Q: The target is a polymerase nucleotidyl transferase domain-containing protein from Archaea.

Target sequence: MKIHQKIVNELVEKYKKDKSTIAINLFGSLARGEERPNSDVDIEIISENVRKWRLLKKKKYGIEIDLVICPKEHLIYQFEKYPYLCYDYLNEKIIYDPKDFMKNLKRNIKKYFDKNSKIVKFWKNKLKIMKKNKAMGQDPKDAIKSYDEAEIKFSREHKVTRDYFRK

Starting nanobody, numbered sequentially along the chain: EVQLQASGGGLVQAGGSLRLSCAASRSIFDALTMGWYRQAPGKQRELVASIDSRGNTNYPDSVKGRFAISRDNAENTVYLQMNSLKPEDTAVYYCNTRFLRGGVFWGQGTQVTVSS

Computed backbone of the complex, before any changes:
Amino acid sequence: MKIHQKIVNELVEKYKKDKSTIAINLFGSLARGEERPNSDVDIEIISENVRKWRLLKKKKYGIEIDLVICPKEHLIYQFEKYPYLCYDYLNEKIIYDPKDFMKNLKRNIKKYFDKNSKIVKFWKNKLKIMKKNKAMGQDPKDAIKSYDEAEIKFSREHKVTRDYFRK
Amino acid sequence: EVQLQASGGGLVQAGGSLRLSCAASRSIFDALTMGWYRQAPGKQRELVASIDSRGNTNYPDSVKGRFAISRDNAENTVYLQMNSLKPEDTAVYYCNTRFLRGGVFWGQGTQVTVSS
Repeated sequence: MKIHQKIVNELVEKYKKDKSTIAINLFGSLARGEERPNSDVDIEIISENVRKWRLLKKKKYGIEIDLVICPKEHLIYQFEKYPYLCYDYLNEKIIYDPKDFMKNLKRNIKKYFDKNSKIVKFWKNKLKIMKKNKAMGQDPKDAIKSYDEAEIKFSREHKVTRDYFRK
Repeated sequence: EVQLQASGGGLVQAGGSLRLSCAASRSIFDALTMGWYRQAPGKQRELVASIDSRGNTNYPDSVKGRFAISRDNAENTVYLQMNSLKPEDTAVYYCNTRFLRGGVFWGQGTQVTVSS
């Protein structure tokens, strides 16, 4: 939508000027091209110099904004330790990635899931259910339960993925 | 990295109460959810309570009405109040945190033993 793109452009221009910004990504409905006029803007800033993960909730032009500030090392740690939880990163849209950090990470996440078809089947089913429930105005708690279930089912089957970054 | 330290376990008589604490090494203000899980010997780990950033809670039927989860973002701590304890509540209890687009971080367990 025009207003959503205006918000995205403003945030991208702001954070591109910050030398610590490694990448800027869209997630959620905007990343999938499924936004409605009242959809949130879901945007993630990957940063070199930020020490803690943050979610900043903002509003601009009547649109809610979920601005995630993610330390680079936090994202690396998540994939190394909890790769089975990282499926949604395959659906994100990379907006700014001058050193190919996110491009390389997404390629490694895809390699993991290509080798783990039952985990892919799990997440495809859960995303289908979550989309159905959201269209019906249901509580978004289904996402939380899905992550808890994935942890229970798959935590013992994951492999250390550190080596994917070193190539 | 978020490190979690679970505490408050111990031995308690059936019908008694315990309060578990899970202290985080860094701010949990932006955590999507906090949760408590338990695992008895020979059994699968199971969820016993979760709370999201809006304060919405979730409990399985086995503990509903007896257990209450809460979070204190200023102290970076999540709590589990366990009342009307039964021998079948005996387990190692673990806490976790989950972030939007993030993974999960687990604490070390604390033993809860409920004697008859």

A: Every structure and binding outcome here is a computed prediction, not a measurement.

Q: The first mutant is N58->Y/R101->V. Binder N58, in CDR2, grazes target K145. In CDR3, R101 lies against target F27, E44 and Y89 and forms salt bridges with E44, D88 and E92. Would the pair tighten or loosen the grip?

A: Loosen it, by prediction, so the starting design remains the running best. No reliable pose emerges. Valine cannot replace arginine's salt bridges, a plausible cause, though N58->Y may contribute.

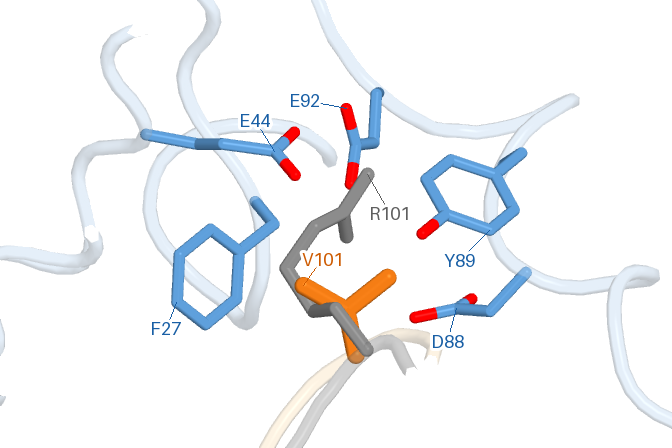
R101->V near target F27, E44, D88, Y89 and E92, with the old side chain gray, the new one orange and target residues blue. Here and below, any dashes link polar atoms that lie close in one sampled model; the discussion ignores those that don't recur across predictions.

Q: In CDR1, binder R26 hydrogen-bonds to the backbone of target R51 and touches K52, while binder D30 rests on target W53 and L55. How does R26->H/D30->N rate?

A: Harmful, most likely, and it is dropped. The mutant's placement is too uncertain to show contacts or to tell which change is responsible.

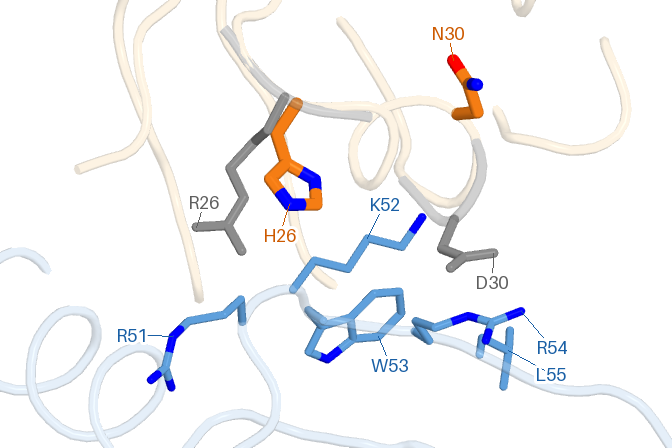
R26->H/D30->N laid onto the earlier pose, beside target R51, K52, W53 and L55.

Q: R101->K/G103->A changes that salt-bridging arginine and a CDR3 glycine whose backbone hydrogen-bonds to target Q78. Would it be worth keeping?

A: Yes, predicted binding improves, and this becomes the running best. K101 still touches target F27 and Y89 but bridges only to E92, while A103 brushes target W53, H74 and Q78. Binder L100 gains contact with target D66, though binder V104 and W106 lose hydrogen bonds. Alanine may steady the loop, but this pair alone cannot assign credit.

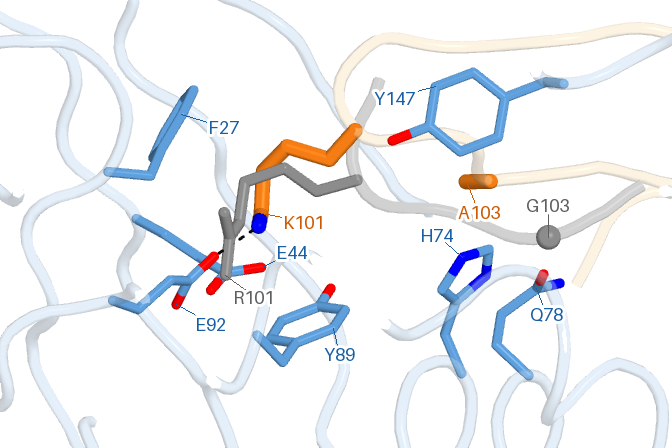
R101->K/G103->A with target F27, E44, H74, Q78, Y89 and E92.

Q: What is the expected effect of K101->R, replacing the lysine paired with target E92?

A: It is expected to enhance binding greatly, and it is carried forward. R101 again bridges target E44, D88 and E92, and its backbone bonds to Q78. Arginine's broad charged tip probably spans this acidic cluster better than lysine's. The running best now differs from the start only by G103->A, so the alanine earns credit too.

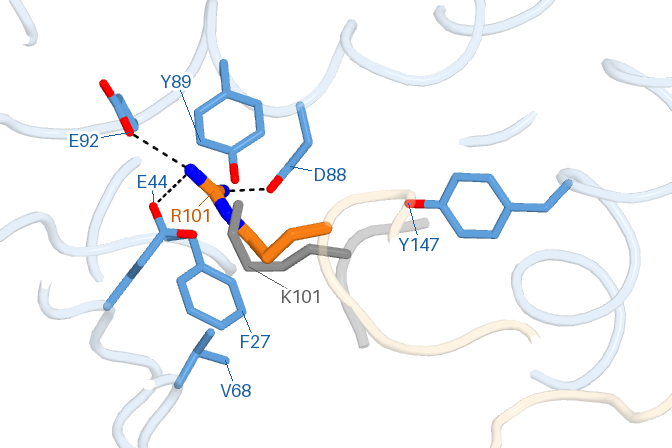
K101->R among target F27, E44, D88, Y89 and E92.

Q: Binder R26 now bonds to the backbone of target W53, and L100, in CDR3, sits against target F27, L55 and D66. Would R26->N/L100->K tighten or loosen the grip?

A: Loosen it sharply, the prediction says, so neither change stays. N26 has no lasting contact. K100 forms salt bridges with target D40, D42 and D66 but leaves F27 and L55. The new charge pairs may not repay the lost hydrophobic packing, although the two changes cannot be separated.

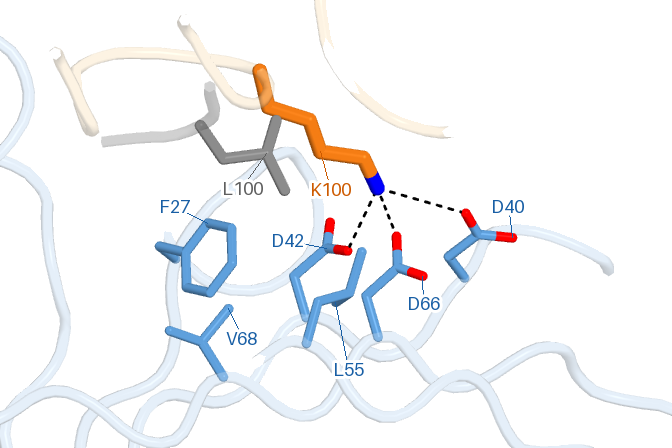
L100->K with target F27, D40, D42, L55 and D66.

Q: Binder F99, in CDR3, leans on target W53. Rate F99->L.

A: Very harmful, most likely, so F99 stays. Leucine still reaches target W53, but binder R26, D30 and L32 lose their respective contacts with target W53, L55 and Y147. The aromatic ring may suit the tryptophan better and help position CDR1.

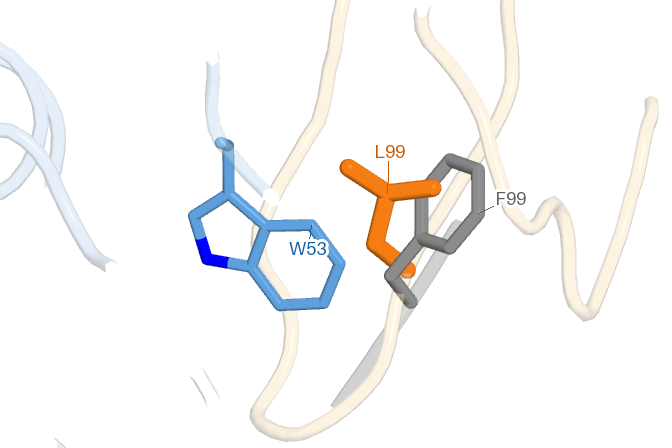
F99->L beside target W53.

Q: Binder S50, in CDR2, hydrogen-bonds to target D148, and binder R101 holds the acidic cluster. Would S50->Y/R101->I be worth adopting?

A: No, predicted binding declines steeply. The pose shifts, Y50 only skims target K145 and D148, and I101 lies on target F27, W53 and V68 without salt bridges. CDR1 loses contacts as well. Lost charge pairing, added bulk at position 50, or both could be responsible.

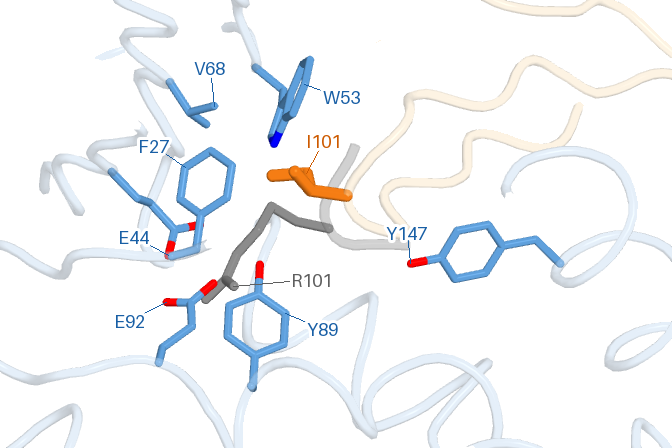
R101->I with target F27, E44, W53, V68, Y89 and E92.

Q: Binder R98, in CDR3, rests against target Y147 and forms salt bridges with D148 and E151. What should I expect from R98->N?

A: Expect greatly diminished binding, leaving the running best as it is. There is no dependable pose to inspect, but short, neutral asparagine presumably cannot stand in for a long, positive side chain facing this acidic helix.

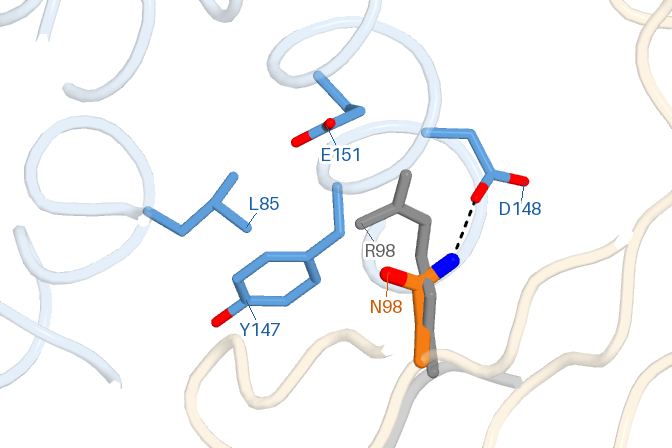
R98->N near target L85, Y147, D148 and E151.

Q: Binder T33, in CDR1, lightly touches target I144 and D148, while D52, in CDR2, sits on target I144. Would T33->S/D52->Y tighten or loosen the grip?

A: Tighten it, as modelled, and both changes join the running best. S33 makes no persistent contact, whereas Y52 covers target I144 and K145 and hydrogen-bonds to D148. Trading a negative charge near that aspartate for a ring with a hydroxyl plausibly helps, but neither change is tested alone.

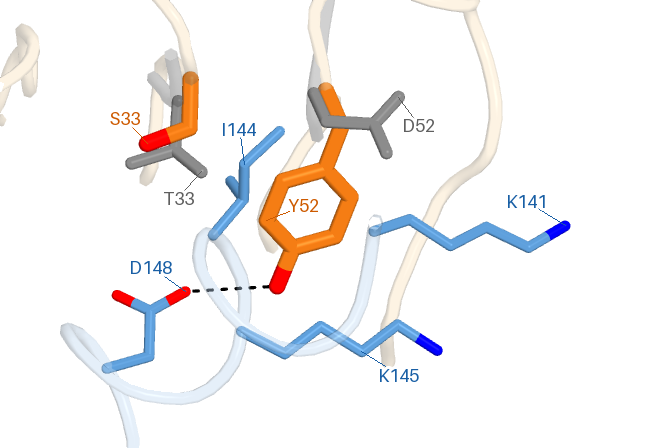
T33->S/D52->Y with target K141, I144, K145 and D148.

Q: Binder L100 still nestles against target F27, L55 and D66. How would you rate L100->W?

A: Strongly harmful, most likely, so leucine stays. Tryptophan touches the same residues, but binder G102 loses its backbone bond to target Y147, and binder A103 comes off target W53. The large ring may displace the rest of the loop.

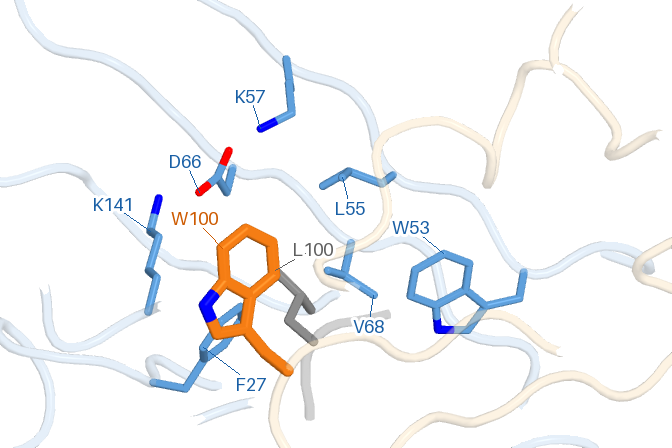
L100->W among target F27, W53, L55 and D66.

Q: In CDR1, binder F29 has no stable target contact, and L32 just reaches target I144. Would F29->S/L32->I be worth keeping?

A: Not especially; predicted binding barely changes, and the running best stands. I32 sits more fully against target I144, while S29 remains out of contact. These positions may be peripheral, or their effects may cancel.

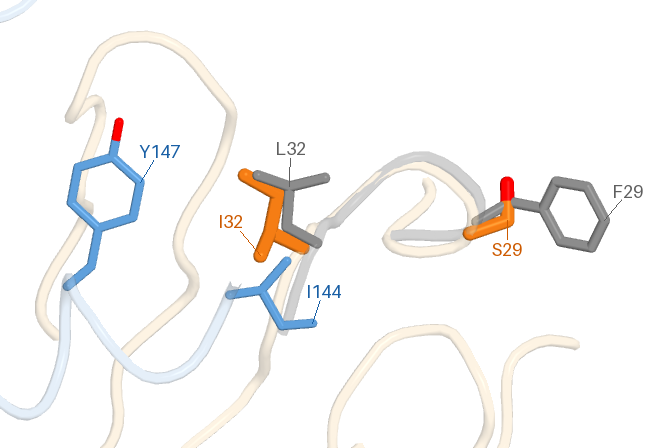
F29->S/L32->I with target I144 and Y147.

Q: What is the expected effect of S50->K, at the binder serine that hydrogen-bonds to target D148?

A: It is expected to diminish binding greatly, so serine stays. K50 does form a salt bridge with target D148, but binder Y52 loses its hydrogen bond to that residue, and binder D30 leaves target K57. A long side chain may crowd an aspartate that already has several partners.

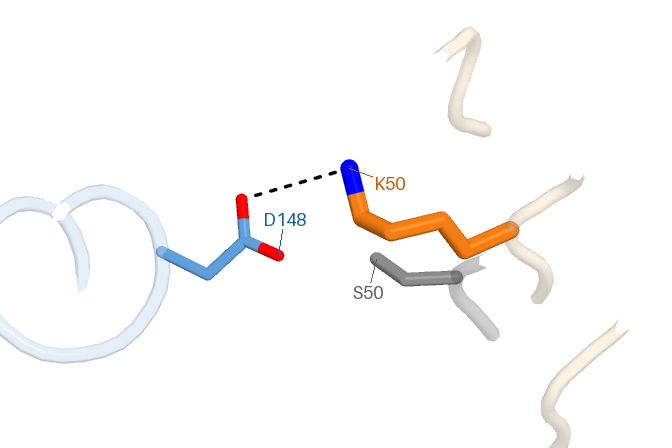
S50->K beside target D148.

Q: Binder S33 has no regular partner on the target. Would S33->I tighten or loosen the grip?

A: Loosen it considerably, by prediction, and it is set aside. I33 gains contact with target I144, but binder S50 loses its bond to target D148, and binder Y37 shifts its packing from target E151 to D148. Extra bulk here seems to disturb the neighboring polar contacts.

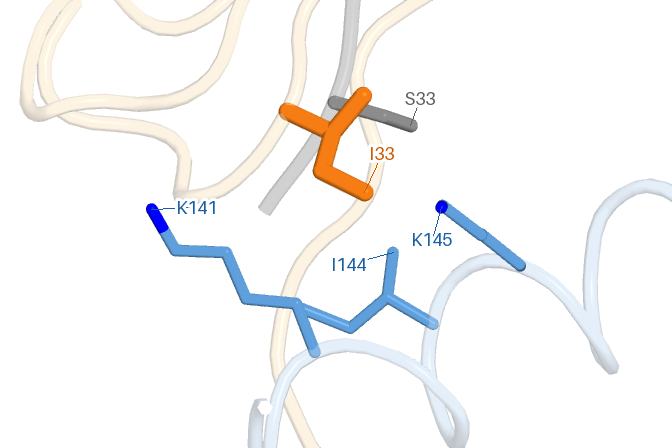
S33->I near target K141, I144 and K145.

Q: Binder L100 and R101 both touch target F27, with the leucine also on L55 and D66 and the arginine bridging the acidic cluster. Rate L100->W/R101->I.

A: Harmful, most likely, and it is not kept. W100 meets target F27 and A143, while I101 touches target F27, D88, Y89 and E92 without pairing with the acids, a probable cost. Binder Q3, S27 and I28 gain contacts along target K52 to R54, which may explain why the predicted loss is milder than with L100->W alone.

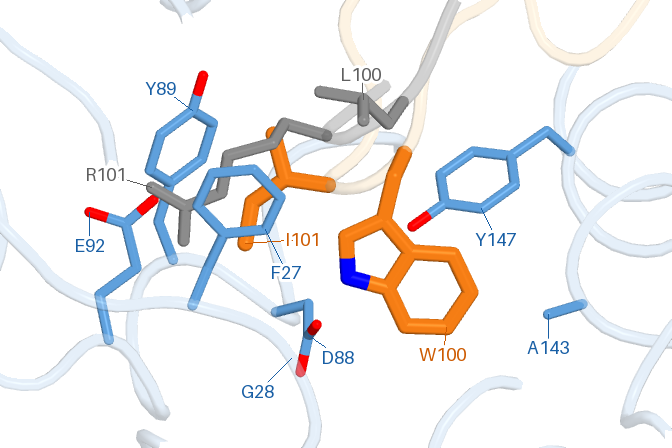
L100->W/R101->I with target F27, D88, Y89, E92 and A143.

Q: S33->Y/G102->D changes the uncontacted CDR1 serine and the CDR3 glycine whose backbone bonds to target Y147. Would it be worth adopting?

A: No, predicted binding falls a long way, and no trustworthy pose is available to explain it. Tyrosine may be too large at position 33, or aspartate may strain the loop or add unwelcome charge near the target's acids.

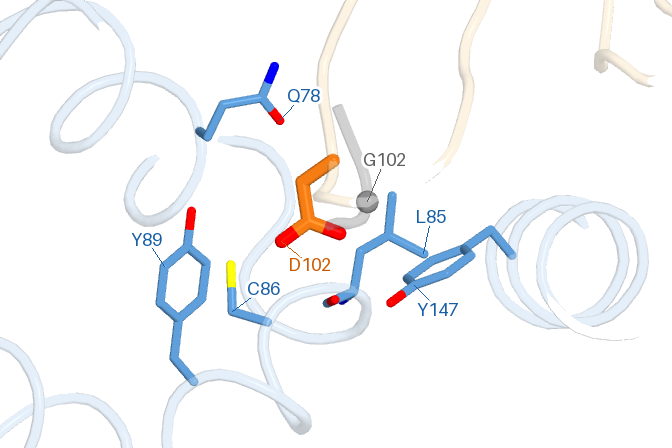
G102->D near target Q78, L85, Y89 and Y147.

Q: Binder R26 bonds to the backbone of target W53, and binder L32 grazes target I144. What should I expect from R26->M/L32->T?

A: Expect essentially no effect, so the running best is unchanged. M26 loses the contact, and T32 still only grazes target I144. Binder V104 gains contact with target L85, while binder R101 loses hydrogen bonds to target Q78 and D88. The bond from R26 appears dispensable, at least in this pairing.

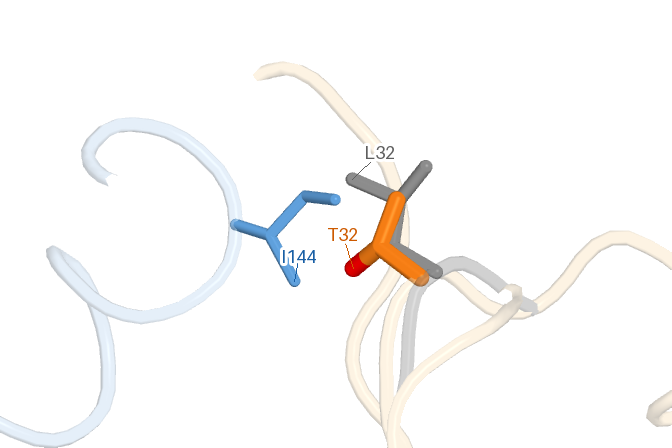
L32->T beside target I144.

Q: Which design is best overall?

A: The one carrying T33->S/D52->Y/G103->A. It is predicted to bind far better than the start, with a confidently modelled interface.

Final sequence: EVQLQASGGGLVQAGGSLRLSCAASRSIFDALSMGWYRQAPGKQRELVASIYSRGNTNYPDSVKGRFAISRDNAENTVYLQMNSLKPEDTAVYYCNTRFLRGAVFWGQGTQVTVSS

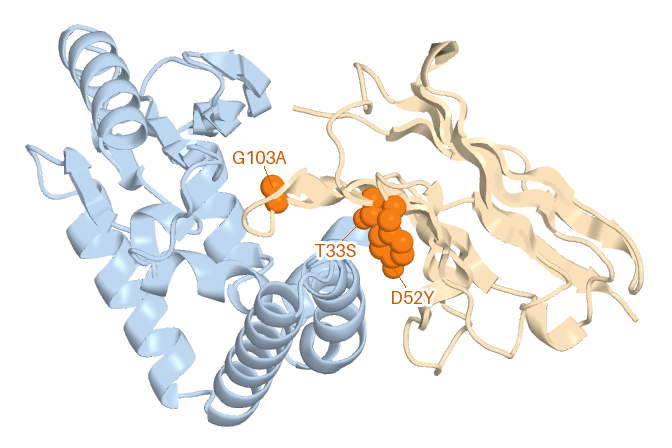
The final complex, with the target pale blue, the binder pale orange and the side chains changed by T33->S/D52->Y/G103->A as orange spheres.

Q: What does this target want from a binder?

A: The predictions favor a CDR3 with arginines facing two acidic patches: R101 for target E44, D88 and E92, and R98 for target D148 and E151. Between them, they favor aromatic F99 on target W53 and medium-sized, hydrophobic L100 on target F27 and L55. Binder G102 supplies a backbone bond, and alanine is preferred to glycine at 103.

Around target D148, they favor hydrogen bonds from binder Y37, S50 and Y52, with small side chains at binder positions 33 and 50. Binder positions 26, 29 and 32 look more tolerant, though they are only changed in pairs.

They disfavor removing either CDR3 arginine, losing the ring at 99, or adding bulk at 33, 50 or 100. Even a new salt bridge or hydrophobic contact can come with weaker predicted binding when the contacts around it are lost.